The target is 2-amino-4-hydroxy-6-hydroxymethyldihydropteridine diphosphokinase from Brockia lithotrophica.

Target sequence: MAHLWIALGSNLGVRIRNLAYAVNALREEFVLLGISSVYETEPWGVEGPQPPYLNAVLHADAGDLAPEEVLERLERIEGALGRDPAEKGKFLPRPLDADLLLYGDVVWRSSRLVLPHPRMWERPFVLRPLLDVSPDVRDPLSGETALSFWERLREVDRGGIRRWFSAEDLLRLADLLRGN

Starting minibinder sequence: DDERFERILEKLIDYLENNDDDDDDDDDDDFEFSRETAKFILRMLYKEFKDDDNEWAEKIKKALER

Predicted complex (target, then binder):
Amino acid sequence: MAHLWIALGSNLGVRIRNLAYAVNALREEFVLLGISSVYETEPWGVEGPQPPYLNAVLHADAGDLAPEEVLERLERIEGALGRDPAEKGKFLPRPLDADLLLYGDVVWRSSRLVLPHPRMWERPFVLRPLLDVSPDVRDPLSGETALSFWERLREVDRGGIRRWFSAEDLLRLADLLRGN
Amino acid sequence: DDERFERILEKLIDYLENNDDDDDDDDDDDFEFSRETAKFILRMLYKEFKDDDNEWAEKIKKALER
Repeated sequence: MAHLWIALGSNLGVRIRNLAYAVNALREEFVLLGISSVYETEPWGVEGPQPPYLNAVLHADAGDLAPEEVLERLERIEGALGRDPAEKGKFLPRPLDADLLLYGDVVWRSSRLVLPHPRMWERPFVLRPLLDVSPDVRDPLSGETALSFWERLREVDRGGIRRWFSAEDLLRLADLLRGN
Repeated sequence: DDERFERILEKLIDYLENNDDDDDDDDDDDFEFSRETAKFILRMLYKEFKDDDNEWAEKIKKALER
């Protein structure tokens, strides 16, 4: 029974509503073990202006799902908010990104799925919320912890991230949208 | 569903604008939460709308100023 970590991001539409939708959809597939605060971050690695992101990380029990089955669930969740699958990997504003970061200590590479996520350990907008839920989770390739990667980032790279909503606020909104 | 979300927004705004400040635990009149929870939700949504020229921002701001 493996744990998994999922990065959520949104910079189009009502960003916090999109994250709340993702939380509800993931709660139907997985037992949630933790959820981070929501951070606002400046777009990273893009040329030209894009809206700021809201980012969060979820920690969950994978249950019986294999990594590719998890990927299929994430793709379905992204599609439900109108994301065109052909736009995956392009630097465009998005209602929701839902990326599999880690699946236990699995190391895997295919055309559709790479585990650990190839950029997670260099991305402050992934690491900051990841620290909320699992600061000691390790890269299975290097053995280094999430906290260790975070501490090695330059201060300027850490400075573009601010806590925007608490995990409790996100969960309250998710509950409201689920019941009504 | 954007329509469902907007209906929830309208109910929260109407609740704060039309109810007294000290009437916070009405049974199931369309809400499952207190006035303070409604204020938390609307403050969160105001942060989302205020920079985007969204018509909801002004409505939310007025409701929260009571």

All structures and outcomes here come from computation, and none has been measured.

We begin with D1->W, in the loop at the binder's N-terminus. The starting design, our first parent, has no reliable placement on the target, so we cannot say what D1 touches. Compared with this parent, the mutant shows essentially no change in predicted affinity. It cannot be placed reliably either, and we keep D1.

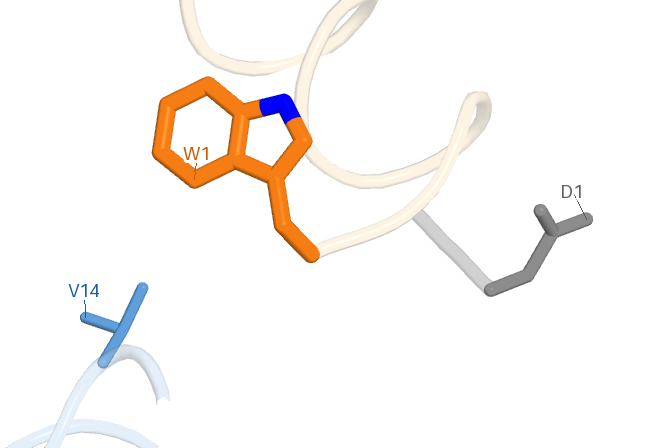
D1->W near target V14, with the parent laid onto the mutant's pose; close-ups show the old side chain in gray, the new one in orange and target residues in blue. The close-ups each come from a single predicted structure, whose polar contacts are dashed; the discussion ignores those that don't recur across predictions.

Next, F33->H in a binder loop is paired with E48->V in helix 2. Neither old residue has contacts we can assign. The mutant's predicted affinity decreases. It gives up a hydrophobic ring and a negative charge, but with its pose still uncertain, we cannot tell which matters. Both mutations are dropped.

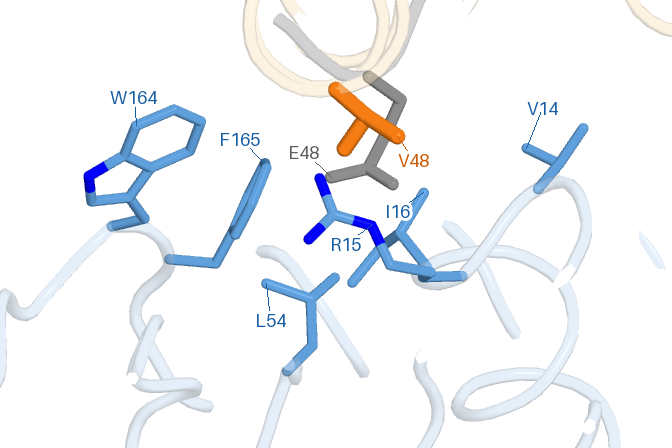
E48->V with target V14, R15, I16, L54, W164 and F165.

Now take R4->I and F5->L in helix 1 with M44->A in helix 2, again without known partners for the old residues. Binding is expected to fall. No dependable pose emerges to explain why, and the parent stays.

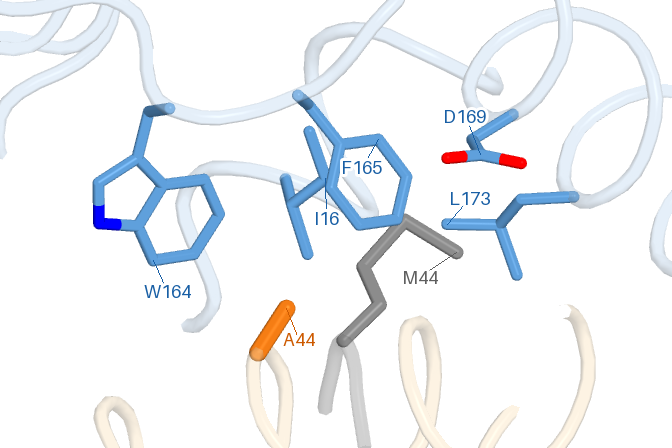
M44->A with target I16, W164, F165, D169 and L173.

K47->D reverses a charge in helix 2, where the lysine's contacts are likewise undefined. The predicted effect on binding is negative. The charge reversal or the poor helix propensity of aspartate could be responsible, though the pose is too uncertain to say. We keep K47.

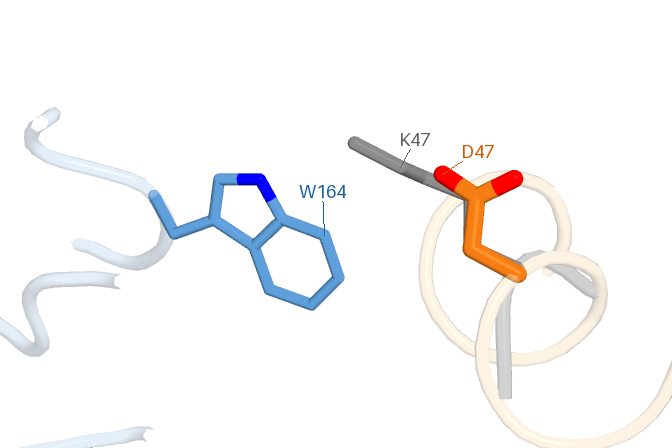
K47->D beside target W164, with the parent laid onto the mutant's pose.

The next mutant combines I8->V in helix 1 with F40->R and M44->A in helix 2. None of the old residues has an established contact. In the model, these mutations greatly strengthen the interface.

The binder now takes a definite position. Its V8 rests against target L176 and L177, its A44 against target W164 and F165, and its R40 forms a salt bridge with target D169. Plausibly, the smaller side chains let both helices approach the hydrophobic surface while the charge pair fixes their alignment. We cannot credit any one mutation, and all three pass into the new parent.

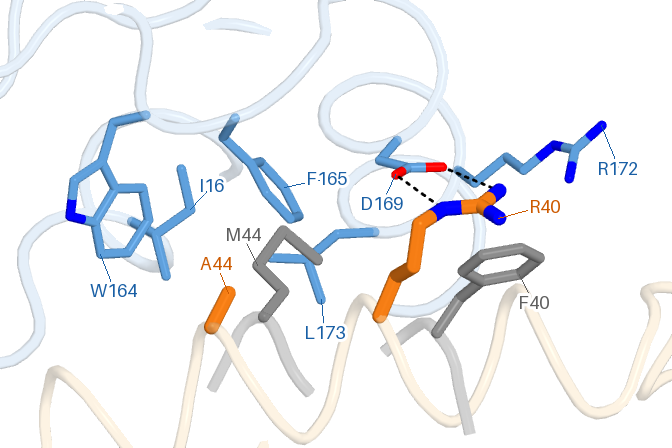
M44->A and F40->R with target I16, W164, F165, D169, R172 and L173.

F31->V changes a binder loop residue that makes no consistent contact with the target. Relative to the parent, predicted affinity is about the same. Valine finds no lasting partner either, which probably explains why the ring is dispensable. The parent is unchanged.

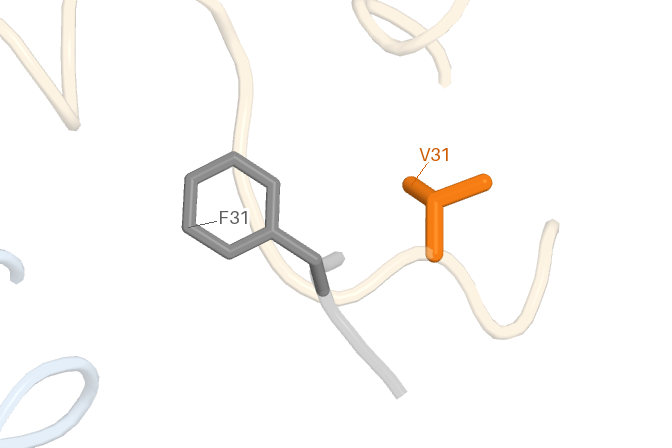
F31->V, with the parent laid onto the mutant's pose and no target residue close enough to draw.

Consider V8->I together with I41->E. In the parent, V8 contacts target L176 and L177, and I41, in helix 2, contacts target F165. The mutant's computed affinity decreases sharply, and the defined pose is lost. Burying a carboxylate against a hydrophobic surface is a likely cause, and the larger side chain at binder position 8 may add crowding. The two effects cannot be separated here, and neither mutation is kept.

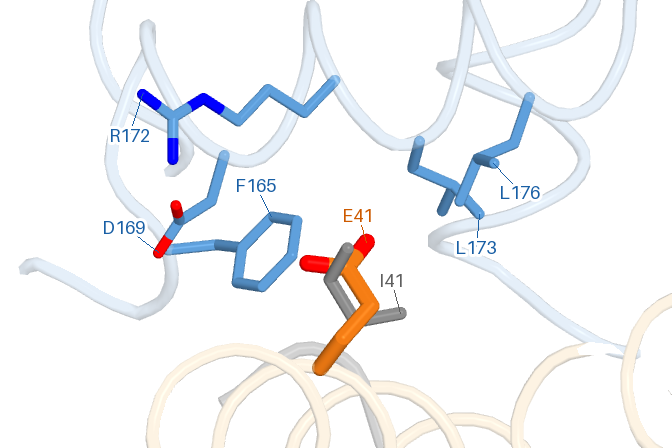
I41->E with target F165, D169, R172, L173 and L176, the mutant laid onto the parent's pose.

F5->L now appears alone. The binder's phenylalanine lies against target V14, R17 and L177. The model expects binding to rise. Leucine keeps the same partners, while binder R4 loses its packing against target L177 and its hydrogen bond to that residue's backbone. These contacts do not explain the gain, although the smaller side chain may simply fit more comfortably. This mutant becomes the parent.

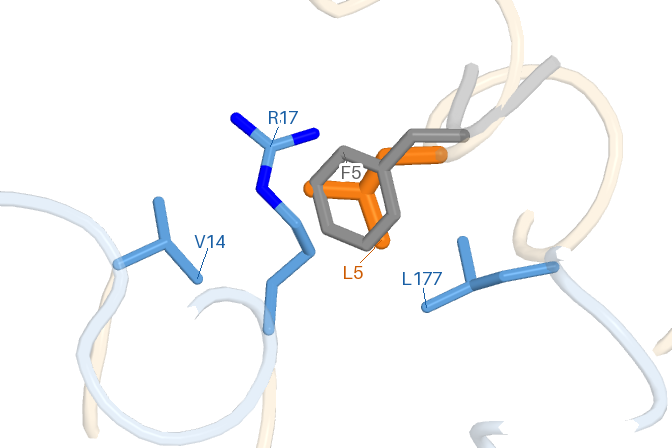
F5->L with target V14, R17 and L177.

Next come R4->I and F31->V together. Binder R4 now only grazes target L177, and binder F31 has no regular partner. The modelled effect on binding is positive. The new I4 sits against target L177 and N180, binder L5 gives up its contact with L177, and V31 stays out of the interface.

Since F31->V was neutral on an earlier parent, the likelier source of the gain is I4, whose nonpolar side chain suits a leucine neighbor. Both mutations are carried forward. Notice that R4->I, F5->L and M44->A lowered predicted binding in the starting design, yet all now belong to the parent. A mutation's effect depends on the sequence around it.

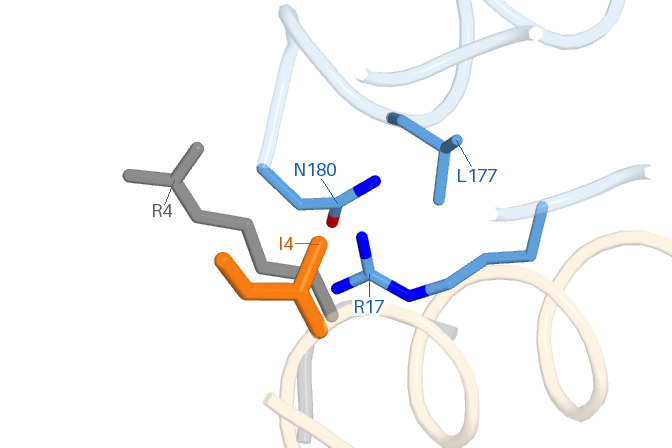
R4->I with target R17, L177 and N180.

Another mutant joins D30->G in the loop to T37->A and L45->I in helix 2. Binder D30 has no stable contact, T37 leans on target R172, and L45 brushes target V14 and I16. The model leaves the strength of the interface about where it was.

A37 still meets target R172, and I45 lightly touches target I16 and L173. Elsewhere, binder K11 gains packing and a hydrogen bond with target N180. Against that, binder E32 loses its backbone hydrogen bond to target R172, binder I41 loses contact with target R172 and L173, and binder R40 comes near the like charge of R172. The gains and losses may cancel, and the parent stays.

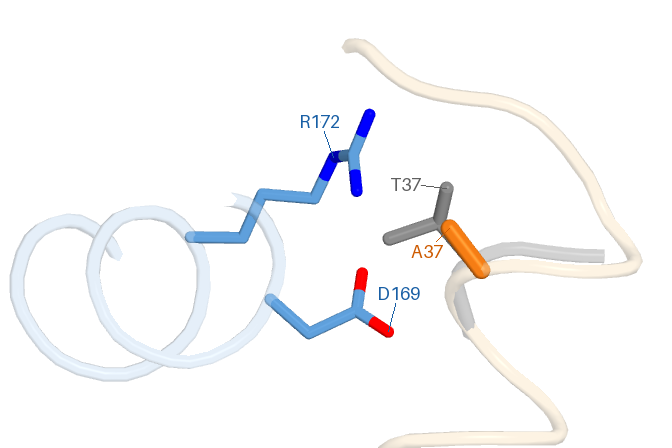
T37->A with target D169 and R172.

D27->I replaces a residue of the binder's acidic loop that has no persistent target contact. Compared with the parent, the mutant shows no real change in predicted affinity. I27 just reaches target L176, and binder K11 again packs and hydrogen bonds with target N180. These additions seem too peripheral to matter, and we keep D27.

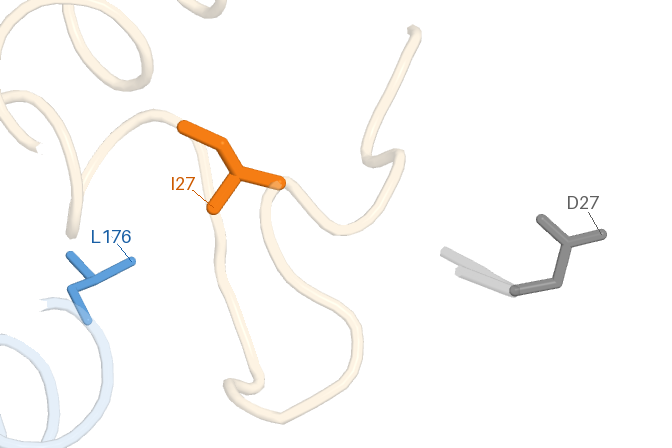
D27->I near target L176, with the parent laid onto the mutant's pose.

Now pair D29->N in the loop with E65->K in helix 3. Neither old residue consistently reaches the target. Predicted affinity is maintained. The replacements also stay clear of the interface, suggesting that charge matters little at these positions. Neither is adopted.

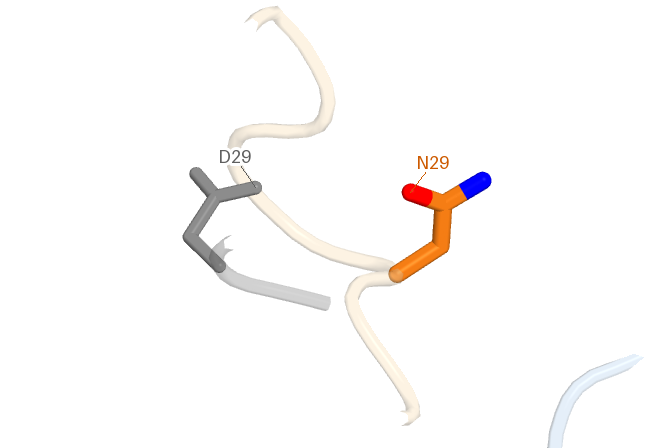
D29->N from the double mutant, with the parent laid onto the new pose and no target residue close enough to draw.

D29->N is then tried alone, replacing the same unengaged aspartate. Binding is expected to hold. Asparagine gains no steady partner, and the result suggests that the previous pair was not hiding two opposing effects. The parent stays.

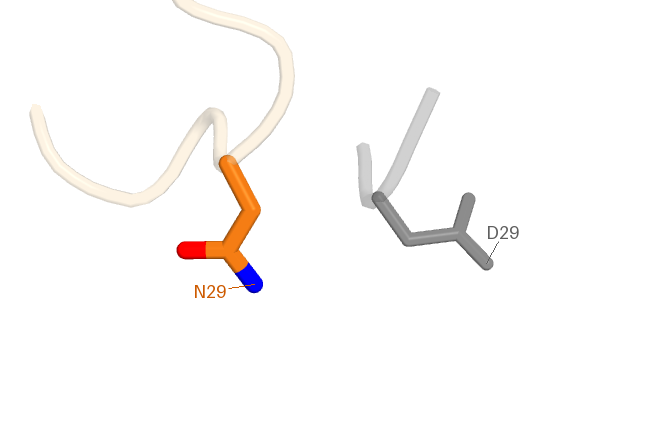
D29->N alone, with the parent laid onto the mutant's pose and no target residue near enough to show.

L5->F restores the original helix 1 residue, where the parent's leucine contacts target V14 and R17. The predicted effect on binding is strongly negative. Phenylalanine keeps both partners and adds target L177, so lost contacts are not the explanation. Binder I4 now also lies against L177, and the ring may crowd that corner. Both direct comparisons at this position favor leucine, which we keep.

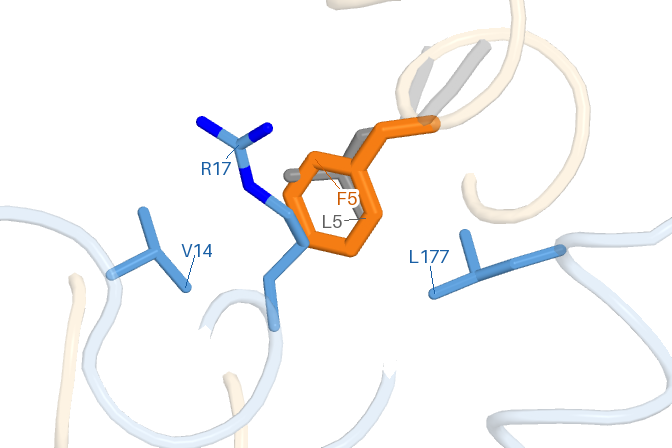
L5->F with target V14, R17 and L177.

Take K11->T with R40->E. Binder K11, in helix 1, lies along target L176, while R40 makes the salt bridge to target D169. In the model, the pair weakens the interface. T11 has no consistent contact, and E40 puts a negative charge beside target D169. Repulsion in place of attraction is a reasonable explanation, though the lost lysine packing may contribute. Both mutations are discarded.

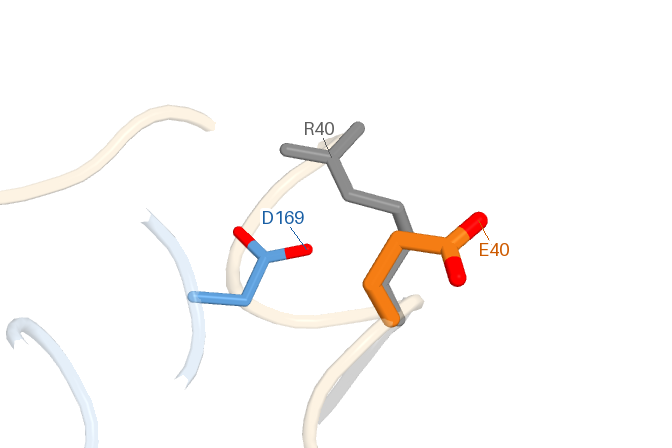
R40->E beside target D169.

L45->I, on its own, alters the helix 2 residue that skims target V14 and I16. Relative to the parent, predicted affinity is essentially unchanged. Isoleucine makes similarly faint contact, now with target I16 and L173, so the packing is probably loose enough to accept either shape. We keep L45.

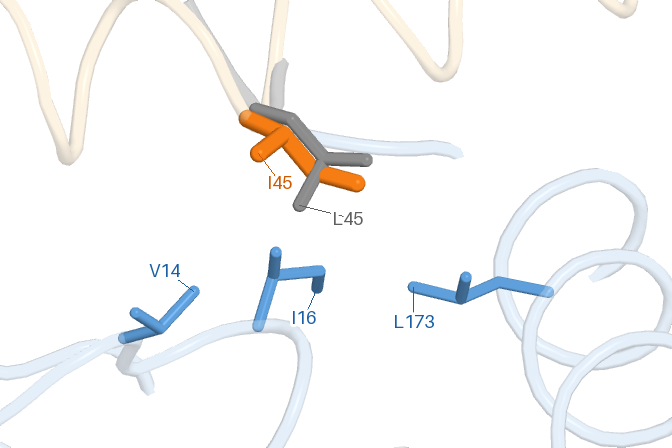
L45->I with target V14, I16 and L173.

The best design overall carries R4->I, F5->L, I8->V, F31->V, F40->R and M44->A. It has a confidently modelled interface and is predicted to bind far better than the starting design.

Final sequence: DDEILERVLEKLIDYLENNDDDDDDDDDDDVEFSRETAKRILRALYKEFKDDDNEWAEKIKKALER

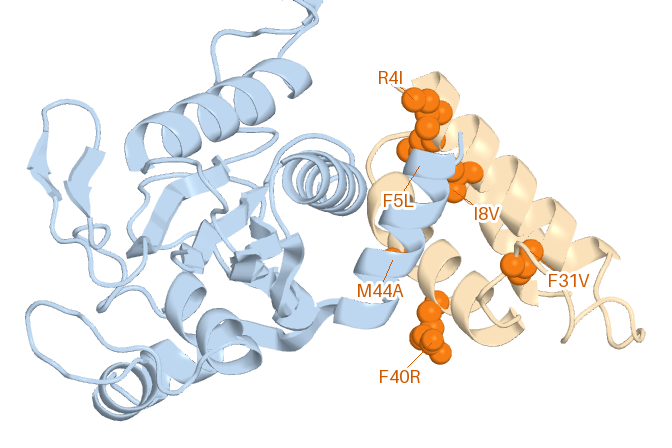
The whole final complex, with the target in pale blue, the binder in pale orange and the side chains that differ from the start as orange spheres.

For this target, the predictions favor two helices that present compact nonpolar side chains, with complementary charges alongside. On binder helix 1, that means isoleucine at position 4 against target L177 and N180, leucine at 5 against target V14 and R17, and valine at 8 against target L176, L177 and N180. Binder K11 and L12, with F33 from the loop, further cover target L176.

On helix 2, they favor a small residue at 44 against target W164 and F165, a hydrophobic one at 41 against target R172 and L173, and a positive one at 40 opposite target D169. Binder K47 also rests on target W164, and binder E48 forms a salt bridge with target R15. The preferences at binder positions 8, 11, 33, 40, 41, 44 and 48 come from combined mutations, so they are less certain than the preference at 5.

The predictions argue against phenylalanine at binder position 5 and, more tentatively, against acidic residues at 40, 41 or 47. The changes tried at binder positions 27, 29, 30, 31, 37, 45 and 65 make little predicted difference. Added contacts alone do not ensure a gain, and the size and charge of the side chains facing the target appear to matter more.